The target is endoribonuclease YbeY from Pseudomonadota.

Target sequence: MKEPHPSSPPSSAPRAPSSLSGGRRAGAKGEQLRVDVIRRVRAWAPSARTISRWAAAALGRRARGAELAVRVVGPAESRRLNARFRGRDKPTNVLSFPGPLLPVPARGVALPLGDLVICPKVLETEAREQGKTLRAHWAHLVVHGVLHLVGYDHEREADARRMERREIDVLRRLGFPNPYRSA

Starting minibinder: MESLRDITALDFYLYYMEVKQALKKGNSYEELLKIFEEFISRLSPLVDDERVRIYFKYYKKQFEEELEKFLKQ

The predicted pose of the binder on its target:
Amino acid sequence: MKEPHPSSPPSSAPRAPSSLSGGRRAGAKGEQLRVDVIRRVRAWAPSARTISRWAAAALGRRARGAELAVRVVGPAESRRLNARFRGRDKPTNVLSFPGPLLPVPARGVALPLGDLVICPKVLETEAREQGKTLRAHWAHLVVHGVLHLVGYDHEREADARRMERREIDVLRRLGFPNPYRSA
Amino acid sequence: MESLRDITALDFYLYYMEVKQALKKGNSYEELLKIFEEFISRLSPLVDDERVRIYFKYYKKQFEEELEKFLKQ
């Protein structure tokens, strides 16, 4: 009934377990998190450097040698993916798609965490409705999406509380208010 | 127009998910093979790019395993 906030990835996604080689460094050149931002629309979005900083804060030590793709999409593409993978025929704020499990990372190749698909039009509407700055809302959804990619889950109540606590902590360290309370 | 640099793991994942959904729905082997052929046709020519090559090898193996399981039933 209630729109998830933020969105969850499809629960039945084939598990290409992103963390099976996660105890190994991905590549010599890739000690820093690499973020590729693919812009499919002209709406405002933070820079790739800013997104990288937010994602790295969420990942902590897991940021080393990892790669993240962020697709910035319009409502039509968001709706199509949301309908196909979550059964909801409407655009949504963020979808998380885990990356492939690589058996052994090649030297110089980053470990792919997966893709976030973010629809700025939805974020803009939500931020306005919730009285949040657009930047704070973006930061929350990037952190939330990244935590999903590394295995946080909120289908069960206890898992949701653990994920929310992590999100709050990361966002506080980044200088953002608790997204689950009015600030 | 989509750039080759815009190909990510998600593009491969979508084909893999299409196979999994078709299996769940009970689609024919011919229908599964069609999805695999589209995957090969679209993405195999792009494997000169290192990222595409890595993703392609991974998901092609997953596809082949699903097709083999289908043939065993």

All structures and outcomes here come from computational predictions of the interface, not from measurements.

## Variant 1

Q: The starting design is the first template. Its Y13 rests against target A13, P14 and F97, while R5 and E38 make no steady contact. What do R5K, Y13N and E38D do?

A: Predicted binding is weaker, and no reliable pose emerges. Lost aromatic packing may contribute, but the three changes cannot be separated.

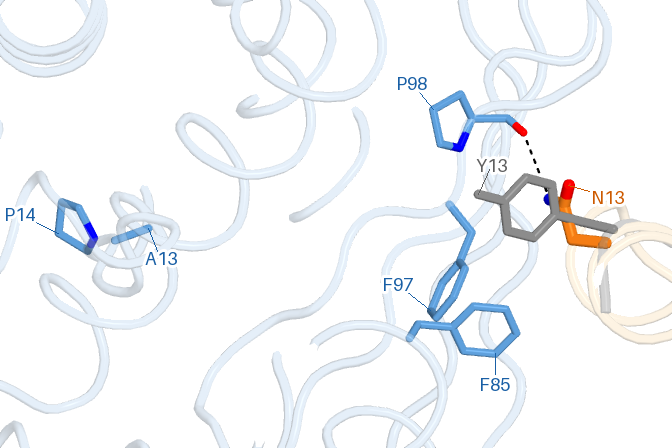
Y13N, with the old side chain gray, the new one orange, and target residues including A13, P14 and F97 blue. Each close-up shows one of several predicted models, with close polar atoms joined by dashes; the text counts only contacts that most of the models share.

## Variant 2

Q: On binder helix 1, D11 and E18 form salt bridges with target R71 and R84, and Y16 has no steady partner. How do D11E, Y16F and E18D fare?

A: The variant underperforms in silico, and its placement is uncertain. Both acids keep their charge, so side-chain length may matter to the bridges.

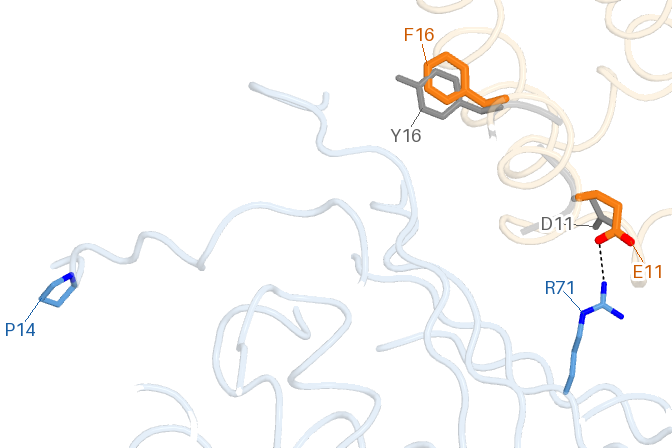
D11E and Y16F, with target P14 and R71.

## Variant 3

Q: Y58 and Y59, on binder helix 3, both lie against target P100. What happens with Y58L and Y59H?

A: The pair is predicted to be very harmful, leaving no clear binding mode. Tyrosine rings stack well on proline, and the smaller replacements probably cover it less well.

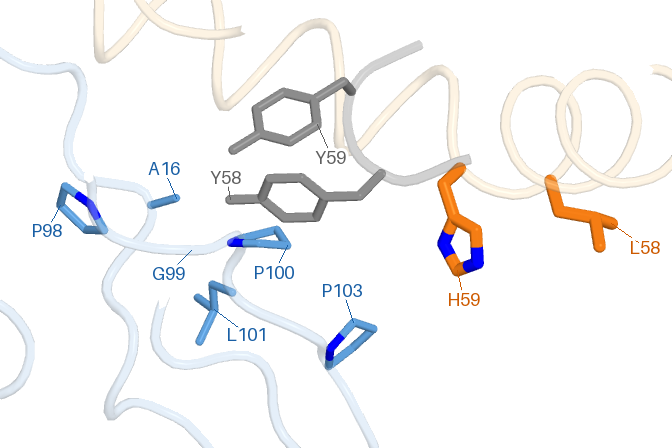
Y58L and Y59H laid onto the template's pose, near target P100 and L101.

## Variant 4

Q: Binder L14 nestles against target L81 and F85, E18 pairs with target R84, and E50 on helix 3 grazes target V109. What about L14W, E18D and E50F?

A: Predicted binding is much weaker, with no dependable pose. Tryptophan may crowd the hydrophobic patch, and aspartate may fall short of R84.

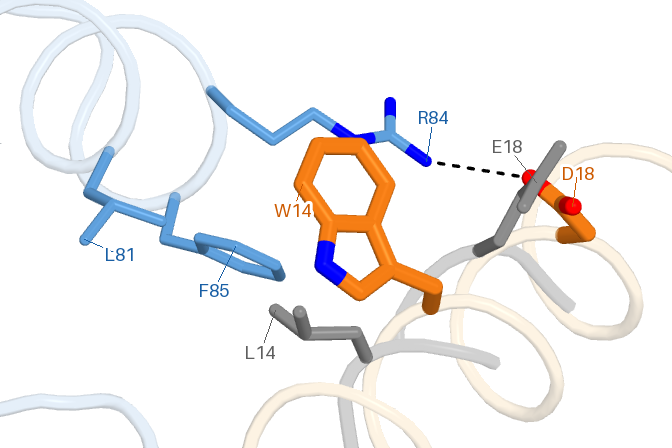
L14W and E18D, with target L81, R84 and F85.

## Variant 5

Q: Binder K20, on helix 1, lacks a steady contact, while Y58 touches target P100. What follows from K20I and Y58I?

A: The combination is computed to be highly unfavorable, and its pose is doubtful. Branched isoleucine is plausibly a poor substitute for a flat ring against proline.

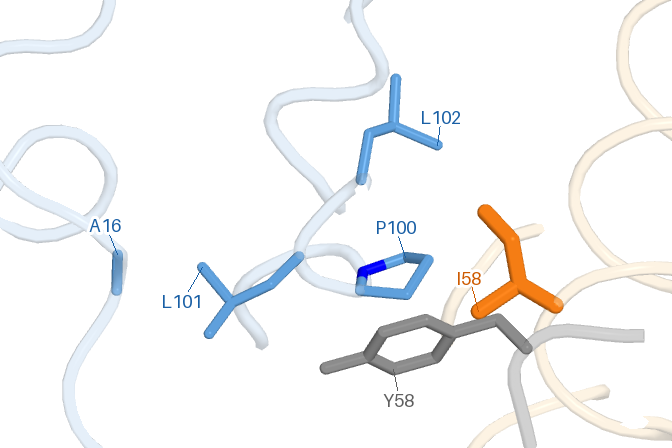
Y58I, with target P100, L101 and L102.

## Variant 6

Q: On binder helix 1, A9 brushes target P100 and D115, and Y13 meets target A13, P14 and F97. Q62, on helix 3, has no steady partner. What do A9S, Y13N and Q62A do?

A: This variant far outperforms the template in silico and replaces it. The pose shifts: S9 and N13 hydrogen-bond to target D115, N13 also bonds to the backbone of target F97 and P98, and A62 settles on P100. Binder L10 and L14 gain packing on target V117 and F97, though T8 loses its hydrogen bonds.

Small hydrogen-bond donors seem to suit the acid and exposed backbone here. Y13N also appears in variant 1, so its value may depend on the accompanying changes.

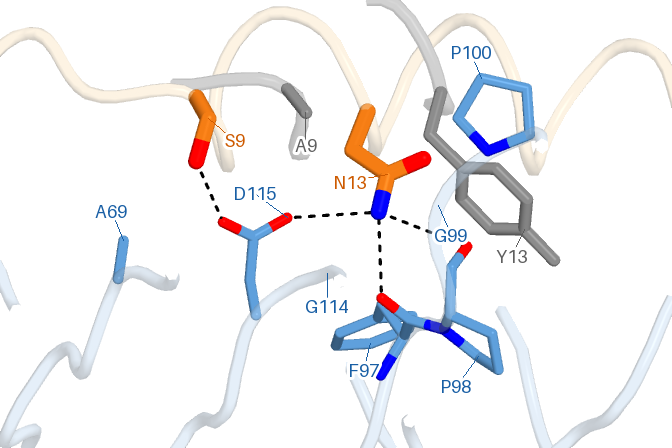
Y13N and A9S, with target F97, P98 and D115.

## Variant 7

Q: Binder loop residue T8 sits against target I38 and A69, S9 bonds to target D115, and I54 on helix 3 touches target V109. How do T8D, S9F and I54M fare?

A: Predicted binding is weaker. M54 adds contact with target P105, but D8 has no steady partner and F9 only grazes D115. The lost packing and hydrogen bond probably outweigh the gain.

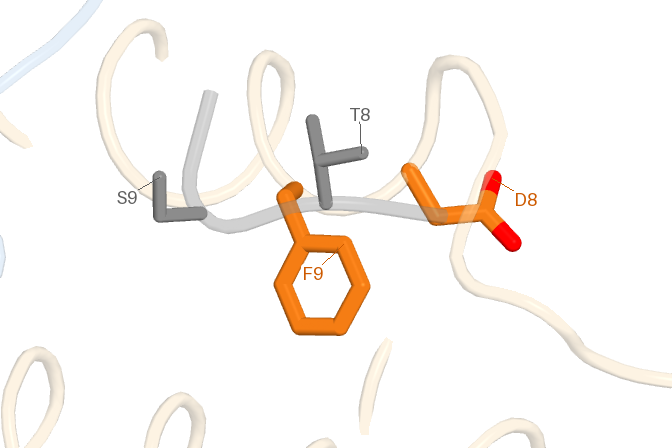
T8D and S9F, with the template laid onto the new pose and no target residue close enough to draw.

## Variant 8

Q: Binder D11 pairs with target R71, E18 meets target R84 and F85, and A62 touches target P100. What happens with D11E, E18W and A62I?

A: Together they are predicted to be very harmful, and the binder cannot be placed reliably. Tryptophan cannot form a salt bridge, and isoleucine may be too bulky beside P100.

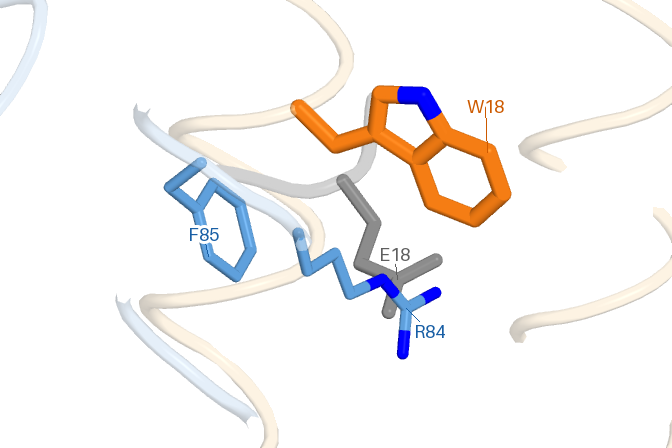
E18W, with target R84 and F85.

## Variant 9

Q: Binder S9 bonds to target D115, D11 pairs with target R71, and Y55 on helix 3 hydrogen-bonds to target D36 and E67. What about S9N, D11E and Y55F?

A: The variant underperforms badly in silico, with no trustworthy pose. Phenylalanine lacks the bonding hydroxyl, and the other two changes lengthen side chains, possibly upsetting closely fitted polar contacts.

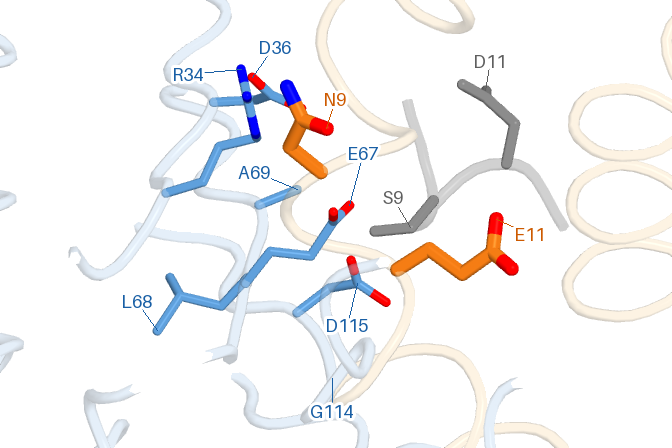
S9N and D11E laid onto the template's pose, with target residues including A69, G114 and D115.

## Variant 10

Q: Binder L10 lies among target R71, F97, D115 and V117, M17 touches target F85 and F97, and Y58 covers target P100, L102 and P112. What do L10R, M17E and Y58V do?

A: Predicted binding is far weaker, and the pose is unresolved. Putting charges against hydrophobic surfaces is probably costly, as is losing the ring at 58.

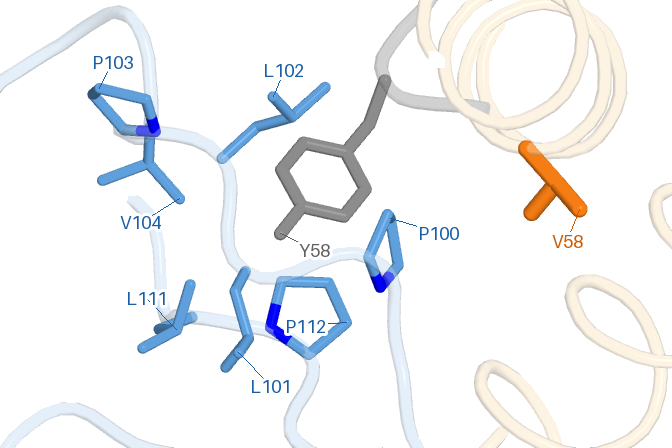
Y58V laid onto the template's pose, near target P100, L102 and P112.

## Variant 11

Q: Binder N13 bonds to target D115 and the backbone of F97 and P98, while E18 pairs with target R84. How do N13L and E18Y fare?

A: They are computed to be strongly unfavorable, and no convincing pose appears. A likely reason is that leucine's side chain cannot hydrogen-bond and tyrosine offers R84 no negative charge.

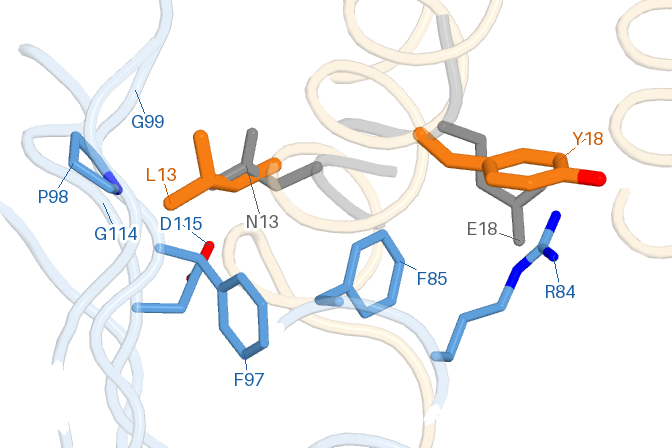
N13L and E18Y laid onto the template's pose, near target R84, F97 and D115.

## Variant 12

Q: Binder M17 rests on target F85 and F97. R51, on helix 3, bridges to target D36 and E67 but lies against the like-charged R34. What follows from M17Q and R51K?

A: Predicted binding is stronger, and this becomes the template. Q17 keeps both aromatic contacts and hydrogen-bonds to the backbone of target P98, which N13 releases. K51 keeps the D36 bridge but not the one to E67, and stays near R34 without packing on it. Glutamine's mix of packing and bonding may help, as may less crowding of positive charges.

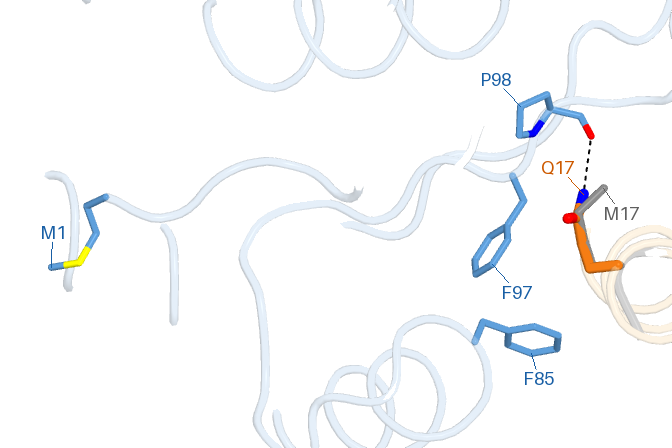
M17Q, with target F85, F97 and P98.

## Variant 13

Q: On binder helix 1, Q21 touches target F85 and bonds to its backbone. Nearby L23 and loop residue V47 have no steady contacts. What about Q21L, L23I and V47L?

A: The changes are predicted to be harmless but bring no clear gain, so the template stays. L21 only skims target R84 and F85, and the other two remain uninvolved, suggesting that Q21's bond is dispensable.

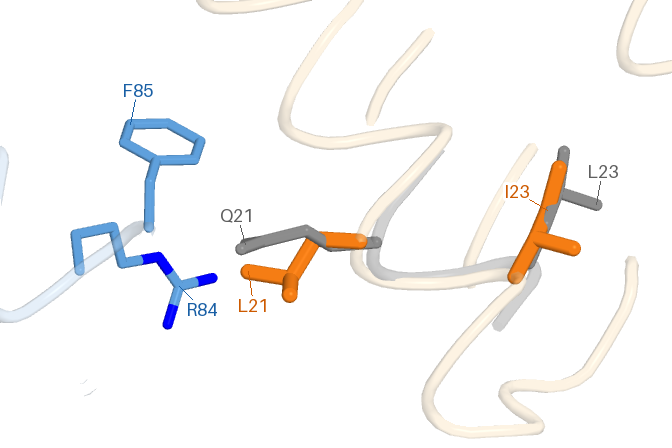
Q21L and L23I, with target R84 and F85.

## Variant 14

Q: Binder N13 bonds to target D115 and the F97 backbone, while E65 on helix 3 touches target L102. What happens with N13F and E65K?

A: In silico, the variant underperforms by a wide margin. The binder adopts a different pose, with F13 against target F85 and F97, and K65 without a steady partner. Aromatic packing apparently fails to replace the hydrogen bonds, though E65K may share the blame.

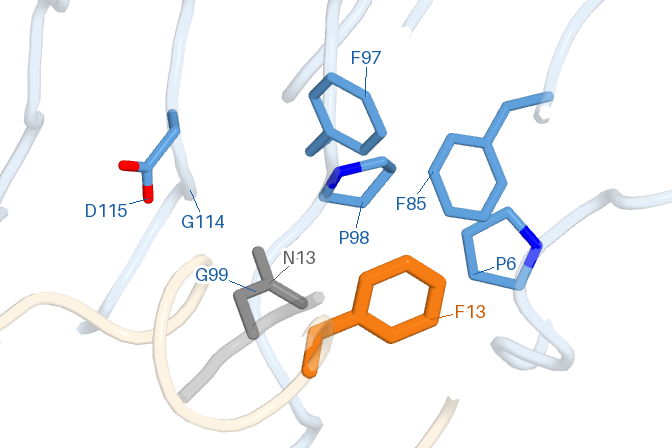
N13F, with target F85, F97 and D115.

## Variant 15

Q: Binder R5 and N27, in loops, and F36, on helix 2, make no steady target contact. What do R5K, N27K and F36Y do?

A: Predicted binding is about the same, and the template is kept. The new side chains do not engage the target either, which probably explains the tolerance.

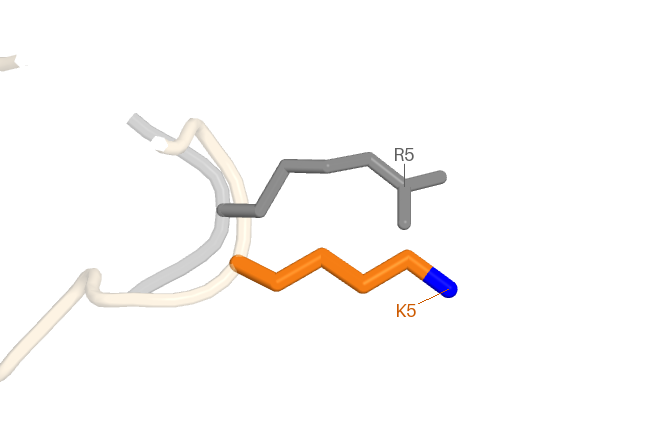
R5K, with no target residue close enough to draw.

## The final design

The best design is variant 12, which carries A9S, Y13N, M17Q, R51K and Q62A. It far outperforms the start in silico, and its interface is confidently predicted.

Final sequence: MESLRDITSLDFNLYYQEVKQALKKGNSYEELLKIFEEFISRLSPLVDDEKVRIYFKYYKKAFEEELEKFLKQ

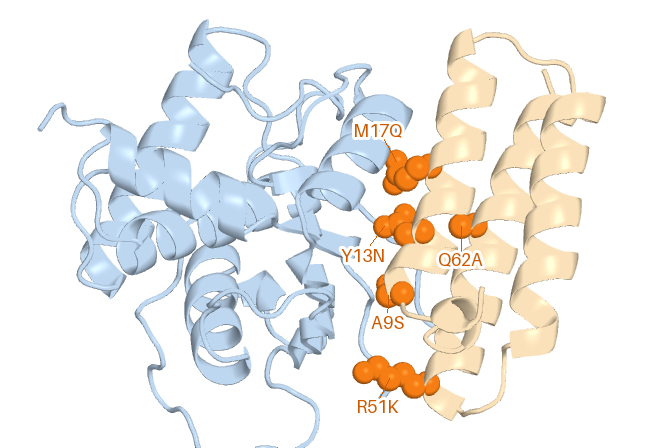
The final complex, with the target pale blue, the binder pale orange, and side chains that differ from the start as orange spheres.

## What this target wants

On binder helix 1, the predictions favor small polar side chains, S9 and N13, facing target D115 and the F97 backbone. Beside them, L10 and L14 supply hydrophobic packing, and Q17 both touches aromatic rings and bonds to the target backbone. The acids D11 and E18 meet target R71 and R84.

On helix 3, they favor Y58, Y59 and a small A62 around target P100, with Y55 and K51 addressing target E67 and D36.

The predictions argue against large hydrophobic groups at 9 or 13, charges at 10 or 17, altered acids at 11 or 18, and aliphatic replacements for Y58. Each of these is tested only alongside other changes, so its individual cost remains an inference. Conservative changes away from the interface appear to matter little.